Engineer: What is the target, and where does the binder sit?

Analyst: It is an OmpH family outer membrane protein from Prevotellaceae. The binder, a nanobody, sits against a helical surface mixing hydrophobic and polar side chains. Nothing here is measured: structures and binding effects alike are computed predictions.

Engineer: I number both chains sequentially, without an antibody scheme.

The target is: MKKIFLALMLLAPMAMQAQKIGCVDYDAVAQNLPEFAKAQGDLQALAKQKDNELQEMFTEYQRKAEEYDKTKSTMNATKQQETEQALIELQQKITQARQDAEQELAKEQQDKLTPIQSKVAKAIENVGNNGKYSLIVMKGSMPFISSTLVTDVTSECKTEVLKLK

The starting nanobody is: DVQLVESGGGLVQAGGSLGLSCAASGTKYAFNDMGWYRQAPGKQREMVATSDLFGKTNYADSAKGRFTISRDNAKNTVYLQMNSLKPEDTAVYYCNYRALPLGGSPKDYWGQGTQVTVSS

Predicted starting complex, target first:
């Protein structure tokens, strides 16, 4: 009887440890950084600048196309062909300029947002380690997240992200 | 925001003609497409004709040879001339403005619709 009680007492340390699971609103953490608002504003300003440049090119295309429509009937066939070819070339130039602007915007977005994404990732990692979480999932990435069994660490991550350099 | 005002709908006998007009206001997009769609009762909305910013057109098979789309970029206005109308053309006709922003997704704006009725 005494040896049986001692064996049972030795089995007590084998109790399972519960997993500590957190969730985070990634966008809310990112938006808490002042540089997020600046990056968003800079990208919007760049997109607007490129739109204005394209609008100026289209306005010139429009002017030339309208002038051609008014004067076409008084042109010989050679002049008509030359003018039509010039309009086609301008249209192609505008199309290319739009593609170049899209590529520039995509690169600038990557360059401005990548450091912010790295800070948010580091903040989540620090909160996870400090709070001894086994897993932190993004809100909205799962069909179900328990509001009582999963800890929302968004506020902690918002605070942590502001400490990072 | 973009606002669209259609006009020119009405009642016409088969074989007749109607011209539709749509003026866009509040536009701030360098690149956009404009077009006409229609919806008969109990049917899905379908494309009738579209025009890009440079005047390149696309027509539904049912519209080819009978309908002509044109646009006046100075007035931000799109037109649809409908000839040889058939009872099957009876529908509400909607003006579409498709904004094509840089670095963003296309965004569609719709007019209130104008009724076209073609009697036998």
């Amino acid at each position: 009887m005494k040896k049986i009680f001692l064996a049972l007492m030795l089995l007590a340390p084998m109790a399972m440890q519960a997993q500590k699971i957190g969730c985070v609103d990634y966008d809310a953490v990112a938006q808490n950084l002042p540089e997020f608002a600046k990056a968003q504003g800079d990208l919007q300003a760049l997109a607007k600048q490129k739109d204005n440049e394209l609008q100026e090119m289209f306005t010139e295309y429009q002017r030339k196309a309208e002038e051609y429509d008014k004067t076409k009937s008084t042109m010989n066939a050679t002049k008509q062909q030359e003018t039509e070819q010039a309009l086609i070339e301008l249209q192609q130039k505008i199309t290319q300029a739009r593609q170049d602007a899209e590529q520039e915007l995509a690169k600038e977005q990557q360059d401005k947002l990548t450091p912010i994404q790295s800070k948010v990732a580091k903040a989540i990692e620090n909160v996870g380690n400090n709070g001894k979480y086994s897993l932190i999932v993004m809100k909205g990435s799962m069909p179900f997240i328990s509001s009582t069994l999963v800890t929302d660490v968004t506020s902690e991550c918002k605070t942590e992200v502001l400490k990072l350099k | 925001d973009v606002q669209l005002v259609e006009s020119g709908g009405g009642l016409v006998q088969a074989g007749g003609s109607l011209g539709l007009s749509c003026a866009a206001s509040g536009t701030k997009y360098a690149f956009n497409d404009m077009g006409w769609y229609r919806q008969a009762p109990g049917k899905q909305r379908e494309m009738v004709a579209t025009s890009d910013l440079f005047g390149k057109t696309n027509y539904a098979d049912s519209a080819k040879g009978r309908f002509t789309i044109s646009r006046d970029n100075a007035k931000n206005t799109v037109y649809l001339q409908m000839n040889s109308l058939k009872p099957e053309d009876t529908a509400v006709y909607y003006c579409n403005y498709r904004a094509l922003p840089l670095g963003g997704s296309p965004k569609d704006y719709w007019g209130q619709g104008t009724q076209v009725t073609v009697s036998s």

In CDR3, the binder's L102 lies against the target's K50, D51, L54, R98, A101 and E102. How would you rate L102F?

Analyst: Harmful, most likely, by the prediction. The variant has no reliable pose, so I can only infer that a rigid ring fits this space less well than leucine. The starting design remains the reference, the best so far, on which each mutation is made.

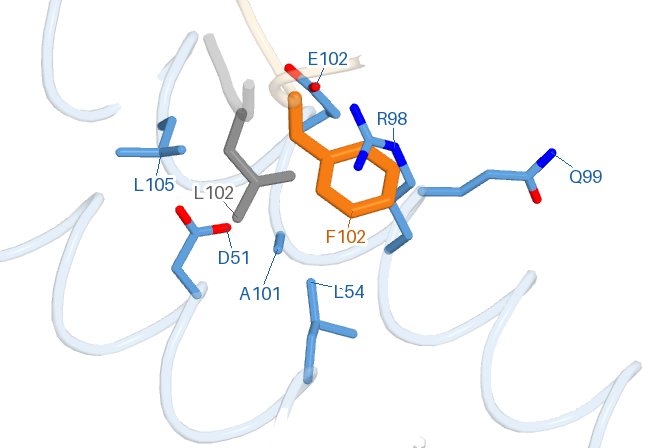
L102F overlaid on the earlier pose near the target's L54, R98 and A101, with the old side chain gray, the new one orange and target residues blue. Dashes in these pictures mark polar contacts in a single prediction; the discussion ignores those that don't recur across predictions.

Engineer: The binder's Y29, in CDR1, just grazes the target's Q55. Y29L: keep or toss?

Analyst: Toss; predicted binding worsens. No dependable placement emerges. Such a light contact hardly explains that, so the ring may be supporting the loop's shape.

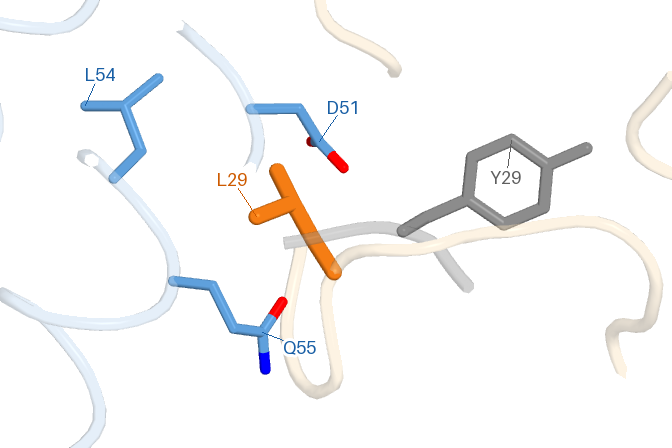
Y29L beside the target's D51, L54 and Q55.

Engineer: The binder's L100, in CDR3, makes a backbone hydrogen bond to the target's R98. Tell me whether L100W affects binding.

Analyst: It doesn't appear to in the prediction, so leucine stays. Tryptophan makes the same bond, and a backbone interaction plausibly cares little which side chain is attached.

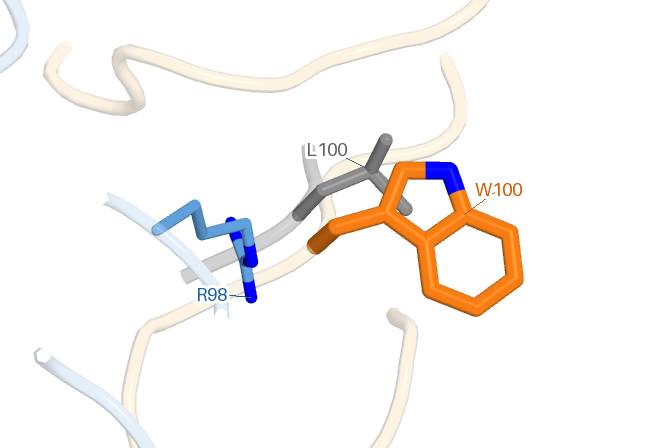
L100W beside the target's R98.

Engineer: Back to the binder's Y29 and its light touch on the target's Q55. Would you keep a Y29V variant or drop it?

Analyst: Drop it; computed binding suffers. Again the pose is uncertain. Two aliphatic replacements now fare worse than tyrosine, suggesting that hydrophobicity alone is not enough.

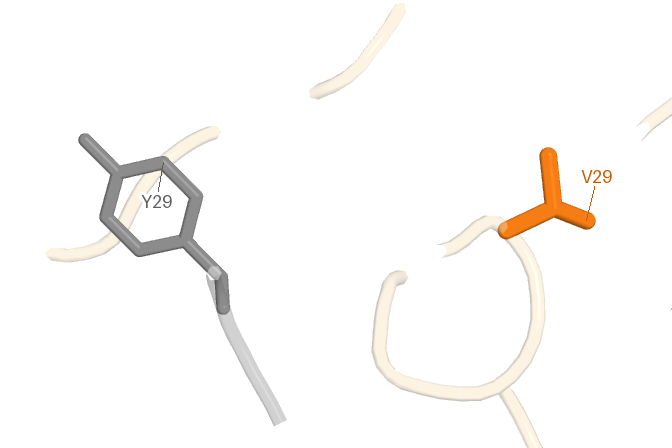
Y29V overlaid on the earlier pose, with no target residue near enough to draw.

Engineer: The binder's K28, in CDR1, has no consistent contact with the target. Rate K28L for me.

Analyst: Probably beneficial: predicted binding improves, and this becomes the reference. Two backbone hydrogen bonds appear, from the binder's L28 to the target's Q55 and from the binder's A30 to the target's D51. Leucine may help the loop settle against the helix, since the new bonds don't involve its side chain.

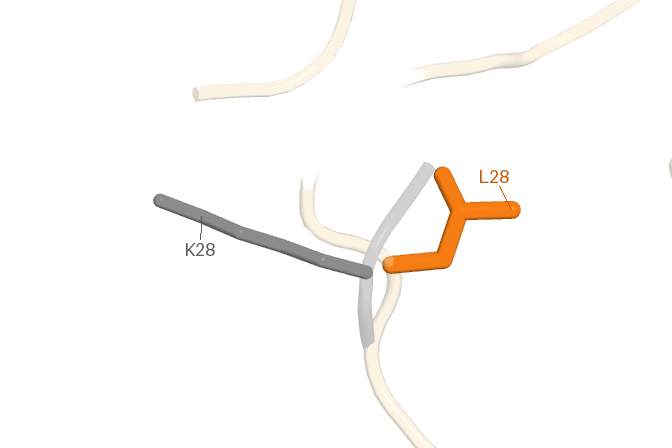
K28L, with no target residue within drawing range.

Engineer: Next door, the binder's T27 brushes the target's K48. Is T27E one to keep or toss?

Analyst: Keep; predicted binding improves greatly, and the reference now carries K28L and T27E. The glutamate has no persistent target contact, so contacts don't explain the gain. Longer-range attraction to the target's K48 is conceivable, but no steady salt bridge shows up.

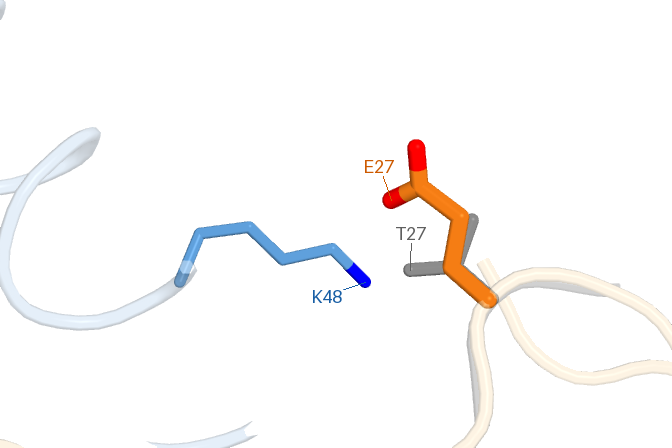
T27E near the target's K48.

Engineer: In CDR2, the binder's L53 rests on the target's F58. Does L53F affect binding?

Analyst: It seems to: modelled binding weakens sharply, so leucine stays. The new ring still meets the target's F58, as the binder's A30 and F31 now do, while its framework residue N73 loses that contact. The binder's D72 also leaves the like-charged target residue E66. None of this clearly explains the loss, though a rigid ring may sit awkwardly here.

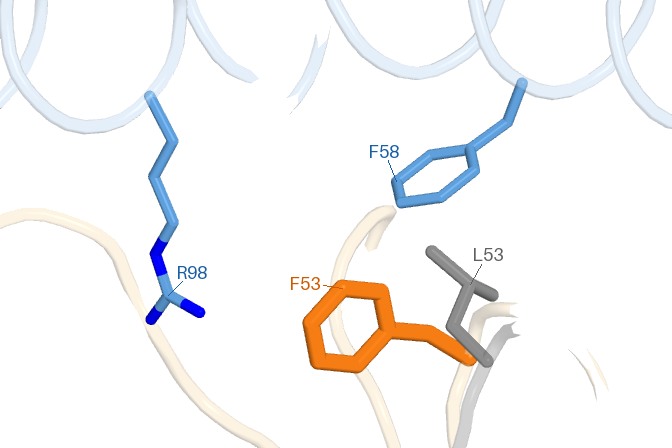
L53F with the target's F58 and R98.

Engineer: The binder's F31, in CDR1, nestles against the target's L54, I94 and R98. Keep or drop an F31Y variant?

Analyst: Drop it; predicted binding suffers badly. Of those three target contacts, tyrosine retains only R98, and the binder's D72 again moves away from the target's E66. Burying a hydroxyl without a partner is costly, which probably pushes the ring off the hydrophobic pair.

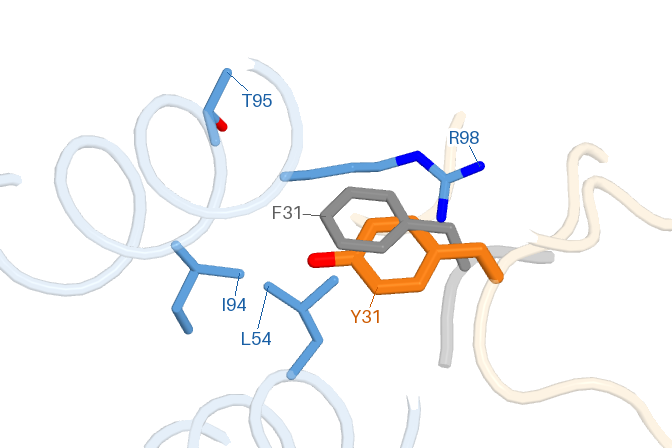
F31Y among the target's L54, I94, T95 and R98.

Engineer: Return to the binder's L53, on the target's F58. What's your rating of L53R?

Analyst: Most likely beneficial, as computed, and it joins the reference. Arginine keeps the contact with the target's F58 and adds a hydrogen bond to its Q55. The binder's A30 and F31 gain contact with F58 and its N73 loses it, but that also happens with phenylalanine. The likelier advantage is a flexible chain that lies along the target's ring and ends in a hydrogen bond donor.

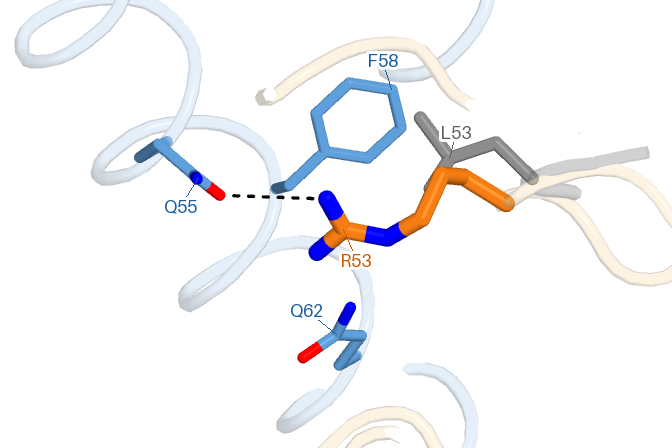
L53R with the target's Q55, F58 and Q62.

Engineer: The binder's Y29 now skims the target's D51 and Q55. Y29F: keep or toss?

Analyst: Either. Predicted binding is about the same, and the reference keeps tyrosine. Phenylalanine only skims the target's D51. Together with leucine and valine, this suggests that the aromatic ring matters and the hydroxyl is dispensable.

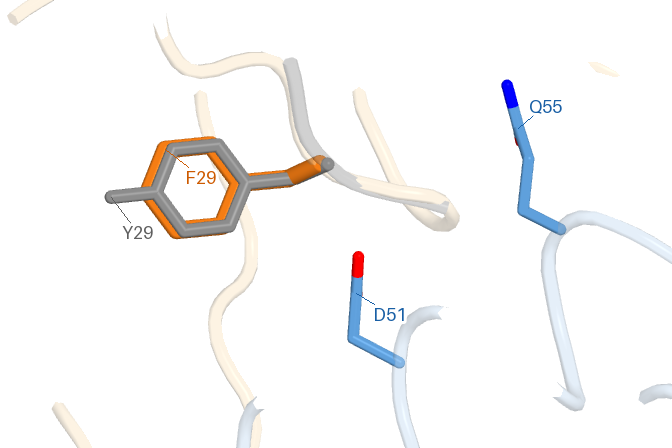
Y29F beside the target's D51 and Q55.

Engineer: The binder's G104, in CDR3, makes no lasting target contact. Tell me if G104S changes binding.

Analyst: Not noticeably in the model, so glycine stays. Serine makes no lasting contact either, and the loop presumably has room for a small side chain.

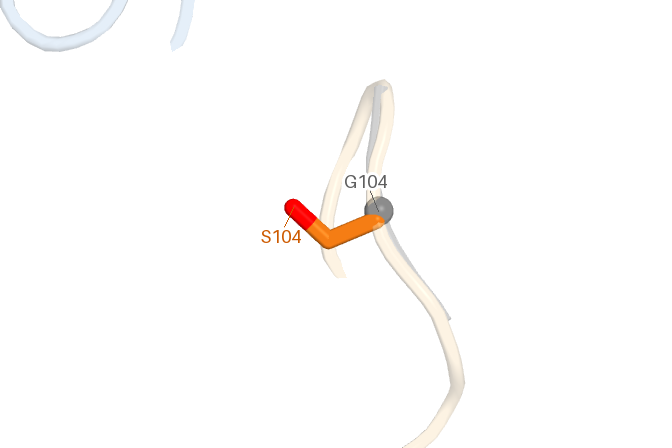
G104S, with no target residue close enough to show.

Engineer: The binder's G103 hydrogen-bonds through its backbone to the target's E102. Would you keep or drop G103Y?

Analyst: Either way; computed binding hardly shifts, and the reference is unchanged. Tyrosine hydrogen-bonds to the target's Q40 and leans on its L43 and Q44. But the backbone bond goes, and the binder's L102 also loses contact with the target's E102. Gains and losses may cancel.

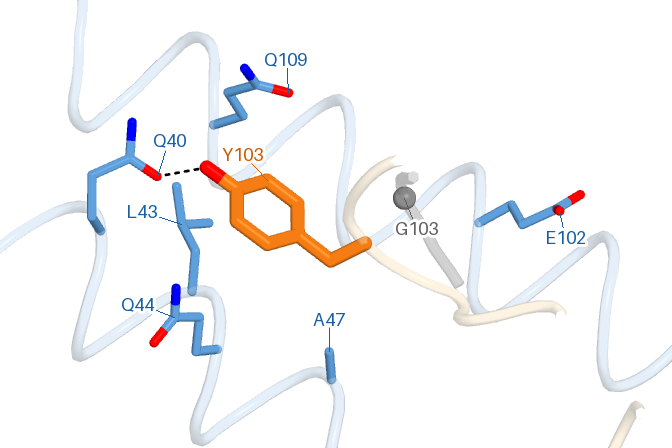
G103Y with the target's Q40, L43, Q44 and E102.

Engineer: The binder's A30 has its backbone bond to the target's D51 and sits against its L54, Q55 and F58. How do you rate A30Y?

Analyst: Very harmful, going by the prediction, so alanine stays. The variant cannot be placed with confidence. Alanine's methyl is already closely surrounded, so a tyrosine probably has nowhere to go.

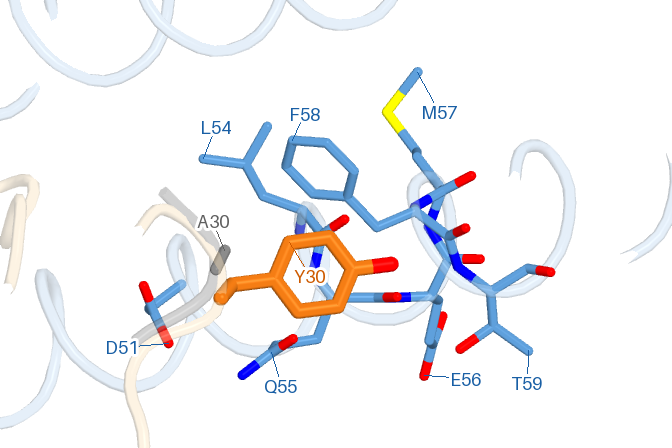
A30Y overlaid on the earlier pose, near the target's D51, L54, Q55 and F58.

Engineer: In CDR2, the binder's F54 touches the target's F58, Y61, Q91 and I94. Keep or toss F54M?

Analyst: Either; predicted binding is essentially unaffected, and phenylalanine stays. Methionine loses the target's I94 but holds the other three and adds a backbone hydrogen bond to its Q91. A flexible nonpolar chain seems able to stand in for the ring.

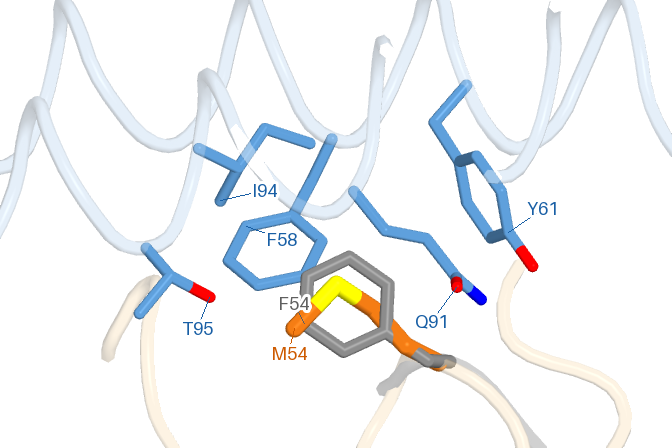
F54M among the target's F58, Y61, Q91 and I94.

Engineer: With the binder's F54 on those same four target residues, does F54Y affect binding?

Analyst: It seems to: modelled binding is far weaker, and the reference stands. Tyrosine keeps the target's F58, Y61 and Q91 but loses its I94. The target's Q55 loses its bond to the binder's R53 and regains one to the L28 backbone, which the reference no longer shows. Methionine also gives up I94, so I suspect the hydroxyl fits poorly and shifts the loop.

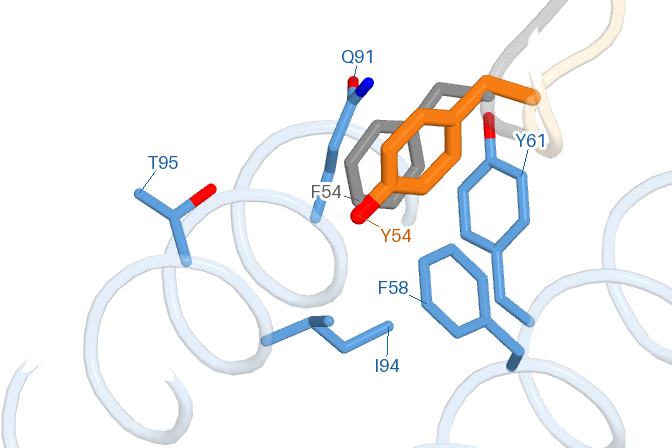
F54Y among the target's F58, Y61, Q91 and I94.

Engineer: Which design comes out best overall?

Analyst: The one carrying T27E, K28L and L53R. Its predicted binding is far better than the start's, with moderate confidence in the interface.

Its sequence is: DVQLVESGGGLVQAGGSLGLSCAASGELYAFNDMGWYRQAPGKQREMVATSDRFGKTNYADSAKGRFTISRDNAKNTVYLQMNSLKPEDTAVYYCNYRALPLGGSPKDYWGQGTQVTVSS

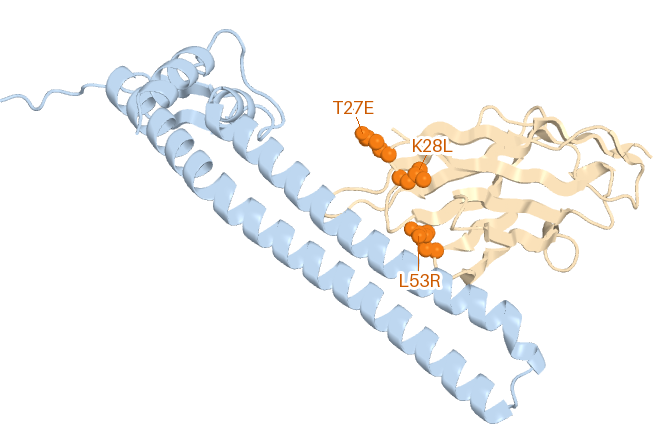
The final complex, with the target pale blue, the binder pale orange and side chains that differ from the start as orange spheres.

Engineer: So what does this target want from a binder?

Analyst: The predictions favor nonpolar side chains over the target's L54, F58, Y61 and I94: phenylalanine at binder position 31, and phenylalanine or methionine at 54. They favor a small residue at binder position 30, close to the target's D51, and leucine at 102, between the target's L54 and A101. Arginine at binder position 53 suits both the target's F58 and Q55.

At the binder's edge, they favor glutamate at 27, leucine at 28 and an aromatic ring at 29, for less certain reasons. Binder positions 100, 103 and 104 tolerate the replacements tried. The changes to avoid on the binder are tyrosine at 30, 31 or 54, phenylalanine at 53 or 102, and leucine or valine at 29.